Nanobody design against hydroxymyristoyl-ACP dehydratase

This site on the gammaproteobacterial hydroxymyristoyl-ACP dehydratase sets nonpolar side chains beside acidic ones, next to a loop with exposed backbone. A binder has to cover the greasy surface without leaving buried polar groups short of partners.

Target sequence: MPATHSPPRARHCAGAQVPAGHPCLAGHFPGNPVVPAVVLLERVLDALHAWRGPQWRLHRIVAAKFVSALRPDERFDIELTMDGTRLDFRCQSDGRLLAHGSWEVAQ

Starting nanobody (VHH): QVQLQESGGGLVQAGGSLRLSCAASGITSRIFLAAWYRQTPGKQRERIAIISSRGIALYVDSVKGRFTISRDDAKNTMYLQMNSLIPEDTAVYYCNLAVENRDGTLDFWGRGTQVTVSS

Computed backbone of the complex, before any changes:
Amino acid sequence: MPATHSPPRARHCAGAQVPAGHPCLAGHFPGNPVVPAVVLLERVLDALHAWRGPQWRLHRIVAAKFVSALRPDERFDIELTMDGTRLDFRCQSDGRLLAHGSWEVAQ
Amino acid sequence: QVQLQESGGGLVQAGGSLRLSCAASGITSRIFLAAWYRQTPGKQRERIAIISSRGIALYVDSVKGRFTISRDDAKNTMYLQMNSLIPEDTAVYYCNLAVENRDGTLDFWGRGTQVTVSS
């Protein structure tokens, strides 16, 4: 066989949402409420903590791309992939990409 | 009643630094989001930095690497450290807080502080 199989990266999936009554929605657009990107990233951090424990911290945002808006009460899935201290995340709602990026994390 | 007071603005030469502060009084519950906006004459107010209660911060591309938003919840104060300033950073800077109270979530704005960057 021509190629050596790479070791699998650790992976975790979690569901999340931000309810319509969440305080973050104030001033985030009258008549058209959307979840601010930093609140979506807090759900990514929550997923990391549920997976690996609360001692893991965000050290640096290496990349973050916000593709489409998350609405209040809209459920979405968070896929995390971890390789050492690099955490990749991907957030989707019914196949619609919301955000993806990479963090450096630390204990 | 919540009141916000910005300070630290002024005149600075290009390449210089300023630190803006936004002190909140009358806070009875946690600040969920804090943000800095800026506005130049004839343009709409632009959010340039935002920080969550857990310290996750995002910036617009024009200030990334030069500006840092931070918060000190013990003092109910938010900061914007502005380094490597350029004339295009000249604007009125406003702080904005989202705070939960008993009647829901309220959005508070400061009066603004002028930052002028001379070439």

All structures and binding outcomes here come from computation, not from measurement. Residues are numbered sequentially along each chain, not by an antibody scheme.

At the start, the binder's CDR2 lies against the target helix bearing V38, L41 and E42, while CDR1 and CDR3 meet the stretch from target P23 to A26. Swaps are always in the binder. Each variant is built on the current lead, the best design so far, and compared with it. Its swaps carry forward only if it takes over as lead.

1. When you put R54W/I56N into the binder, predicted affinity for the target falls sharply. In the lead, binder R54 forms a salt bridge with target D46, and binder I56 rests against target L41, E42 and L58. The variant has no reliable pose. An amide probably suits that leucine-lined patch poorly, though either swap could be responsible.

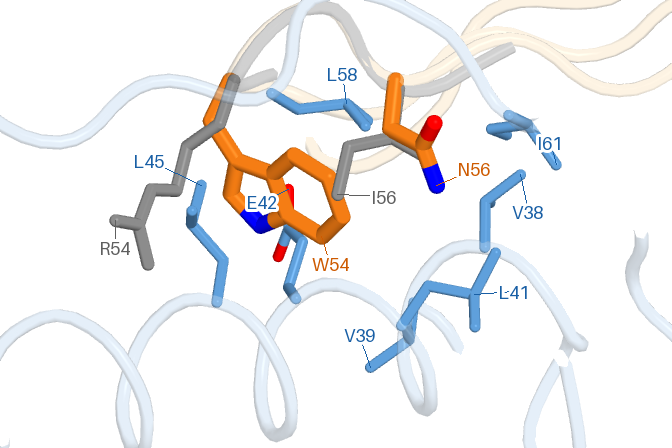
R54W/I56N overlaid on the earlier pose, with old side chains gray, new ones orange, and target residues including L41, E42 and L45 blue. Only one of the repeated predictions is pictured each time, with dashes for its possible hydrogen bonds; only those that persist from model to model count as bonds in the text.

2. With F32S/S52W applied, modelled binding is greatly reduced. Binder F32 originally covers target P23, while binder S52 sits against target V38 and hydrogen-bonds to E42. No convincing complex emerges. Tryptophan may be too large for the serine's space, but its effect is not separated from the loss of the phenyl ring.

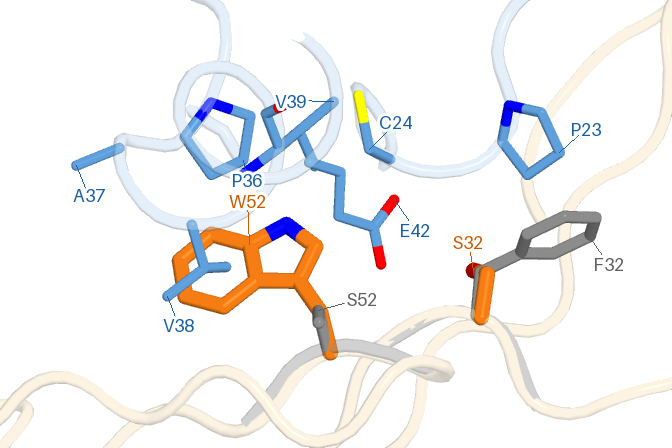
F32S/S52W overlaid on the earlier pose, near target P23, V38 and E42.

3. Carrying R54N/D107I, the binder is predicted to hold the target far more weakly than the current lead does. Asparagine lacks arginine's reach along target E42, L45 and D46, and isoleucine replaces a carboxylate beside target A26. The pose is too uncertain to show which change matters.

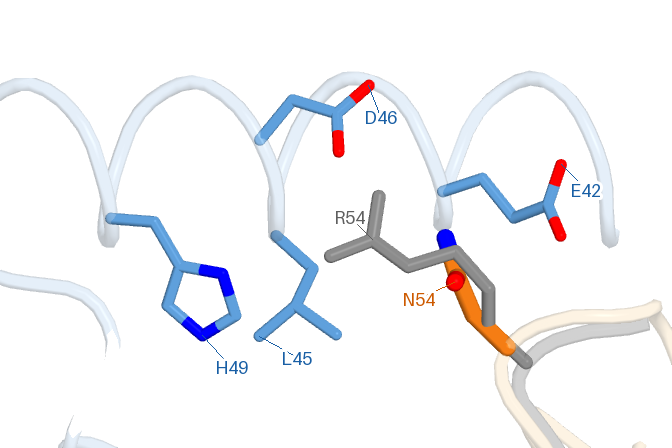
R54N beside target E42, L45 and D46.

4. When you put F32L/L33A/S53A/T105A into the binder, computed affinity falls. Binder L32 lets go of target P23, and binder A33 only grazes target L25, where leucine covered C24, P36 and V39. Binder A105 loses target A26, and binder L58 loses target L41. A new backbone hydrogen bond from binder A53 to target E42 apparently cannot repay the lost packing.

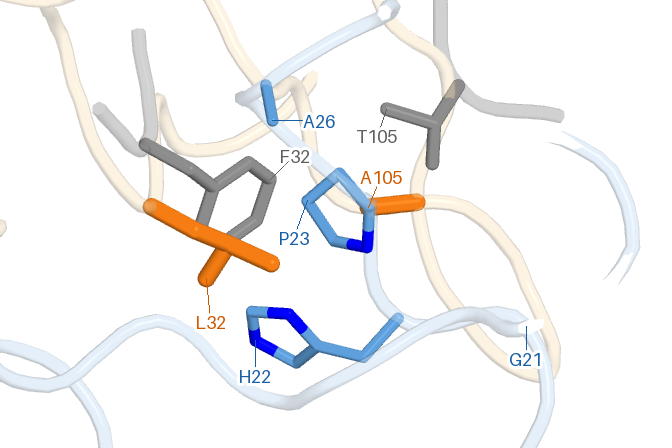
F32L and T105A near target P23 and A26.

5. With L33G/I50F applied, binding is expected to be much reduced. Glycine removes the side chain that lies on target C24, P36 and V39, while phenylalanine adds bulk at target V38. A cavity next to a crowded spot is plausible, but there is no dependable pose to confirm it.

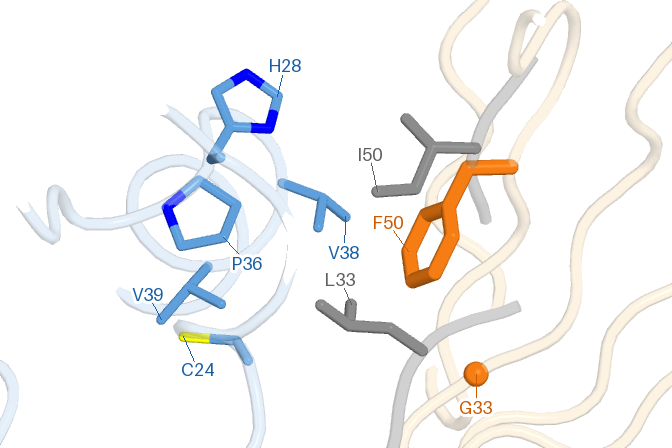
L33G/I50F among target C24, P36, V38 and V39.

6. Carrying R54H, the binder forms a modelled interaction that roughly matches that of the current lead, which stays in place. Histidine gives up the salt bridge to target D46, yet keeps the backbone hydrogen bond to E42 and the packing against E42 and L45, and adds another hydrogen bond to E42. The salt bridge therefore seems replaceable.

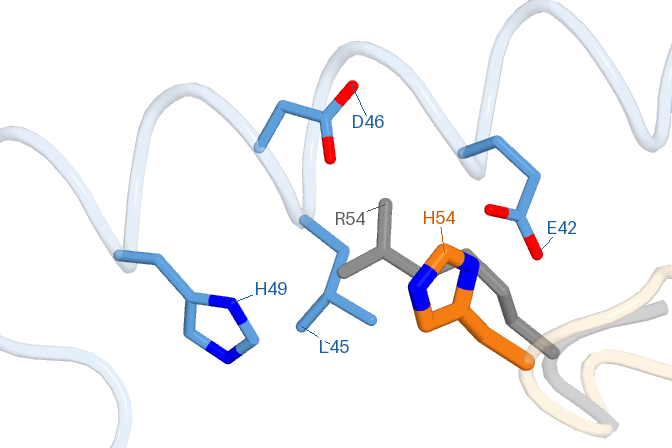
R54H beside target E42, L45 and D46.

7. When you put F32V/L33W/R54L/E100K into the binder, predicted affinity drops steeply. The swaps alter residues touching target P23, C24 and the acidic helix face all at once, and leucine offers no polar side chain to target E42 or D46. With no trustworthy pose, the loss cannot be assigned to one swap.

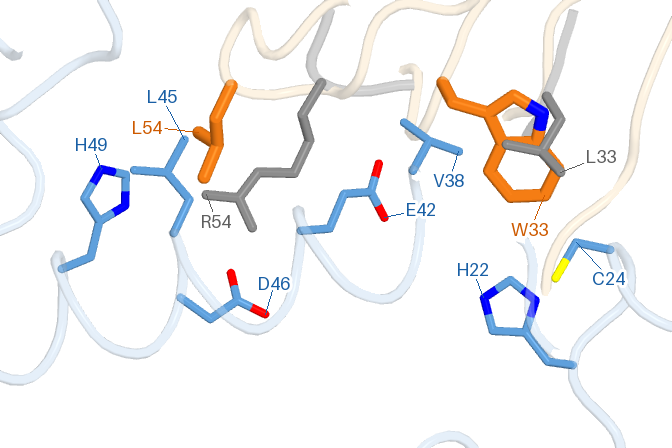
L33W and R54L near target C24, V38, E42 and D46.

8. With I56T applied, computed binding is severely reduced, and the binder can no longer be placed reliably. Threonine keeps isoleucine's branching but is smaller and carries a hydroxyl. This single swap suggests that the patch formed by target L41, E42 and L58 needs a substantial nonpolar partner.

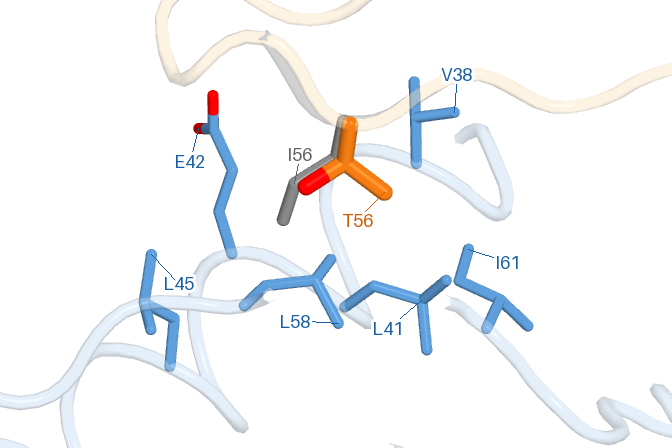
I56T overlaid on the earlier pose, near target L41, E42, L45 and L58.

9. Carrying L33M/R54Y, the binder forms a far weaker predicted interaction than the current lead. A flexible methionine replaces the branched leucine at target C24 and P36, and a neutral ring replaces the arginine at target E42 and D46. The new contacts are unresolved, so the cause stays open.

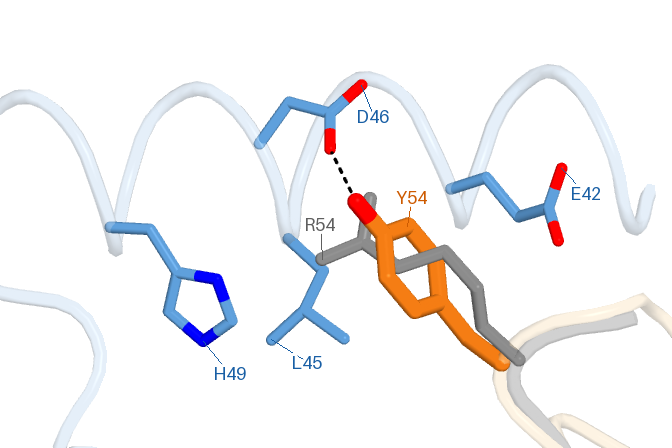
R54Y beside target E42, L45 and D46.

10. When you put E100R into the binder, predicted affinity rises, and this variant becomes the current lead. Glutamate lay against target P23, whereas arginine makes no lasting contact here, so its contacts do not explain the gain. A more positive binder may suit a site with acidic residues.

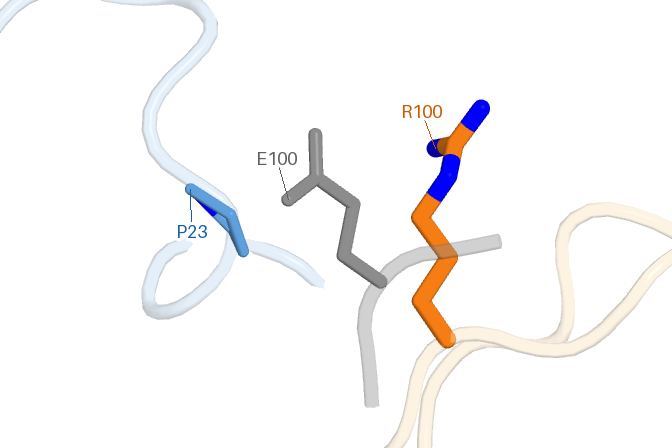
E100R near target P23.

11. With A57M/D107Y applied, modelled binding is reduced. Binder D107 touches target G27 in the current lead. Tyrosine covers target A26 and G27 and hydrogen-bonds to the backbone of C24 and A26, while binder M57 still brushes target I61 but no longer V38. The added contacts leave the decline unexplained.

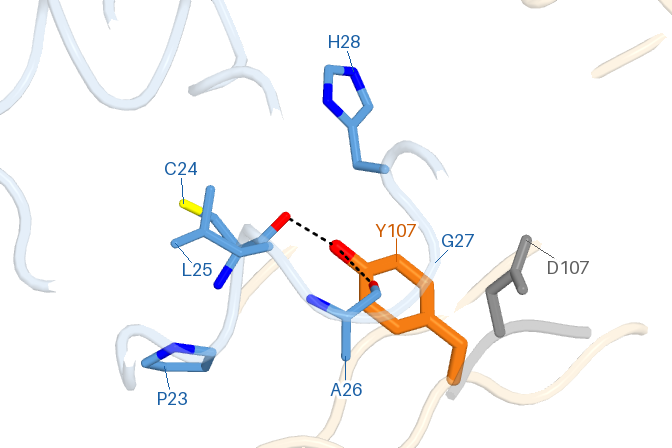
D107Y beside target C24, A26 and G27.

12. Carrying L33I/I56P/L58I/D107N, the binder is expected to bind far more weakly than the current lead, and has no settled pose. In the lead, binder L58 nestles among target A37, V38, L41 and F66, next to binder I56. Altered branching and a rigid proline could disrupt this nonpolar cluster, although no swap is isolated.

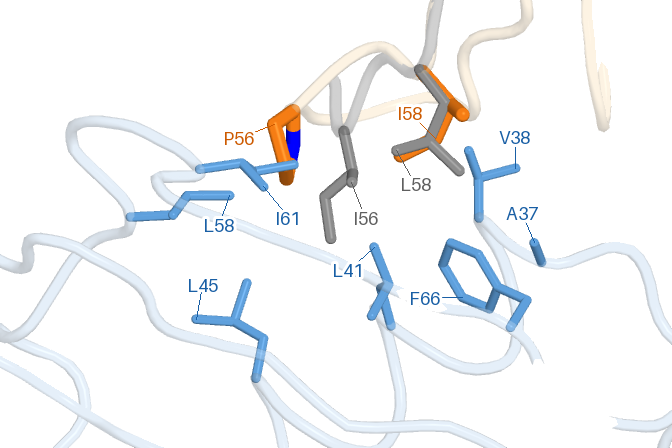
I56P and L58I overlaid on the earlier pose, near target V38, L41 and F66.

13. When you put R54Y/L58V into the binder, computed affinity falls a long way. Binder Y54 stays against target E42 and L45, trading the D46 salt bridge for a hydrogen bond. Binder V58 reaches only target V38, losing A37, L41 and F66, and binder L33 loses target P36. The shorter valine is a likely contributor, but tyrosine may share the blame.

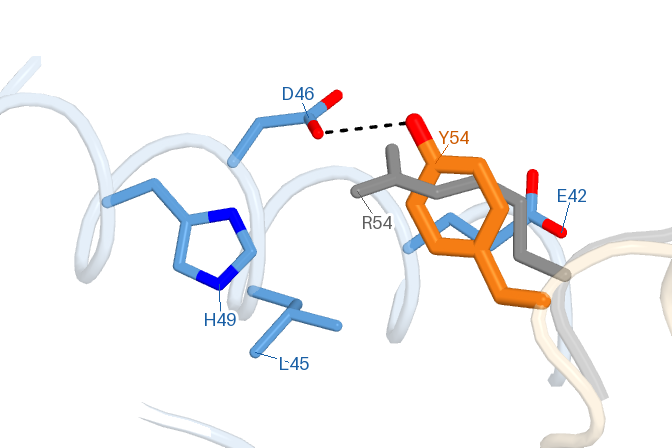
R54Y with target E42, L45, D46 and H49.

14. With F32N/A57L applied, predicted binding is greatly reduced. Binder N32 still meets target P23, and binder L57 skims target V38 and I61 as alanine did. However, the binder shifts and its L33 leaves target P36, suggesting that the pair disturbs the wider fit.

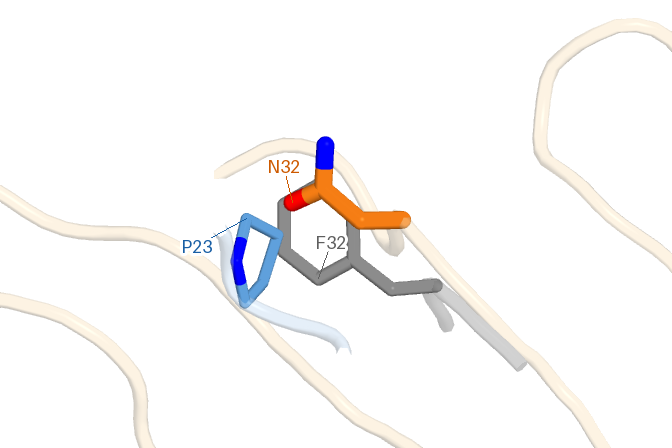
F32N beside target P23.

15. Carrying S53R/A57S, the binder forms a stronger modelled interaction than the current lead and takes its place. Both positions keep their faint contacts, 53 with target E42 and 57 with target V38 and I61. Elsewhere, binder L33, I50 and A98 all gain packing against target L25, so the benefit may be indirect.

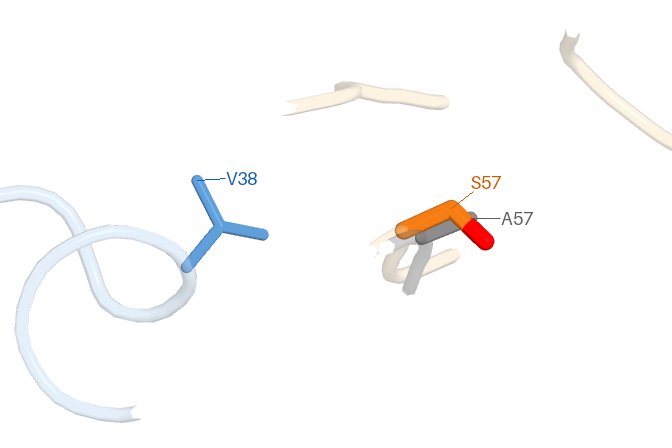
A57S near target V38.

16. When you put L33G/R100K into the binder, predicted affinity falls sharply. Glycine loses all of leucine's contacts with target C24, L25, P36 and V39. Lysine touches target P23 but lacks the hydrogen bond that binder R100 makes to the target G21 backbone in this lead. The emptied nonpolar patch probably matters, though the swaps are not separated.

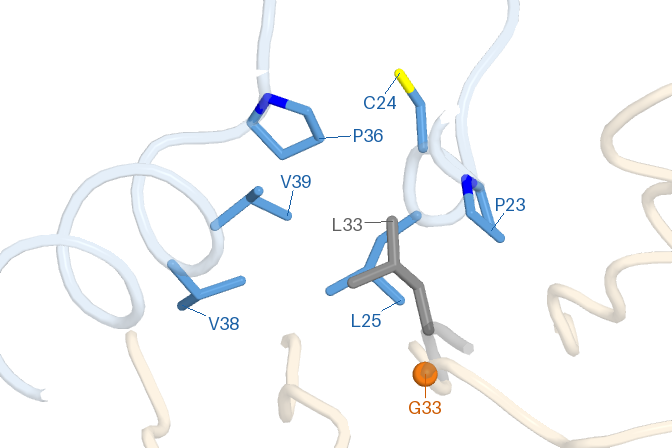
L33G among target C24, L25, P36 and V39.

17. With S52N applied, computed binding is reduced. Asparagine hydrogen-bonds to the backbone of target V38 in place of serine's bond to E42. Binder R54 loses its backbone bond to target E42, and binder L33 and I50 leave target L25. Binder R53 gains a salt bridge to target E42 but nears the like-charged target R43. Serine's small size seems to keep this network aligned.

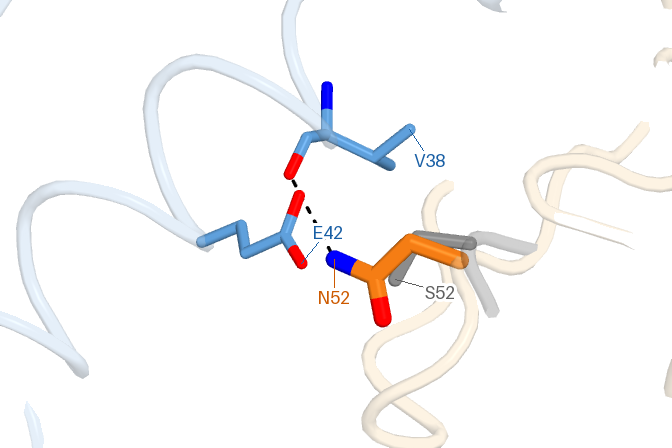
S52N beside target V38 and E42.

18. Carrying I31F/R53P/A98G/G104A, the binder is predicted to bind more strongly than the current lead, and all four swaps are kept. Binder P53 now rests on target C24, and binder T105 gains target A26. Binder F31, G98 and A104 make no persistent contact, and both the packing against target L25 and the bond to G21 disappear. Proline may also stiffen CDR2, but credit belongs to the set.

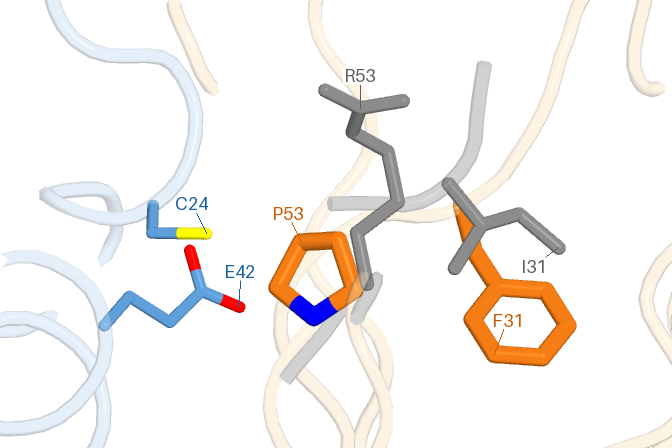
I31F and R53P with target C24 and E42.

19. When you put T105V/D107E into the binder, predicted affinity roughly holds, and the current lead is retained. Binder V105 covers target P23 and A26 as threonine did, and binder E107 keeps the contact with target G27. Similar shape at one position and the same charge at the other appear sufficient.

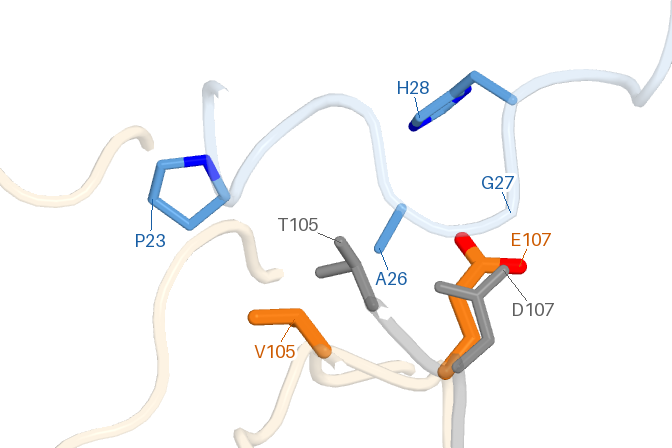
T105V/D107E near target P23, A26 and G27.

The best design overall is variant 18, which differs from the start by I31F/S53P/A57S/A98G/E100R/G104A. It is predicted to bind far better than the starting nanobody, and its interface is modelled with confidence.

Final sequence: QVQLQESGGGLVQAGGSLRLSCAASGITSRFFLAAWYRQTPGKQRERIAIISPRGISLYVDSVKGRFTISRDDAKNTMYLQMNSLIPEDTAVYYCNLGVRNRDATLDFWGRGTQVTVSS

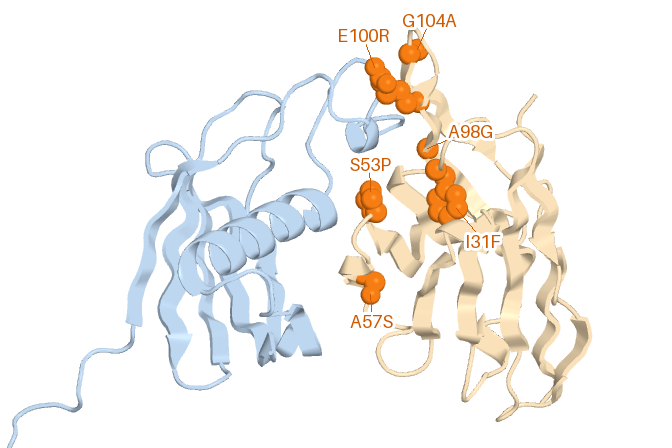
The whole final complex, with the target pale blue, the binder pale orange and side chains that differ from the start as orange spheres.

The predictions favor a binder that covers this target's nonpolar surface with full-sized aliphatic side chains. Binder I56 lies on target V38, L41, L45 and L58, binder L58 on target A37, V38, L41 and F66, and binder I50 on target V38. In CDR1, L33 covers target C24 and P36, while the ring of binder F32 meets target P23.

At target E42, the models favor a small hydrogen-bonding serine at binder position 52 and arginine or histidine at 54. They also prefer arginine to glutamate at binder position 100, accommodate proline at 53 in combination with other swaps, and accept conservative changes at 105 and 107. The clearest swaps to avoid are I56T and S52N. Variants that replace binder F32, L33 or L58 also consistently fare worse in the predictions, although that evidence comes only from combined swaps.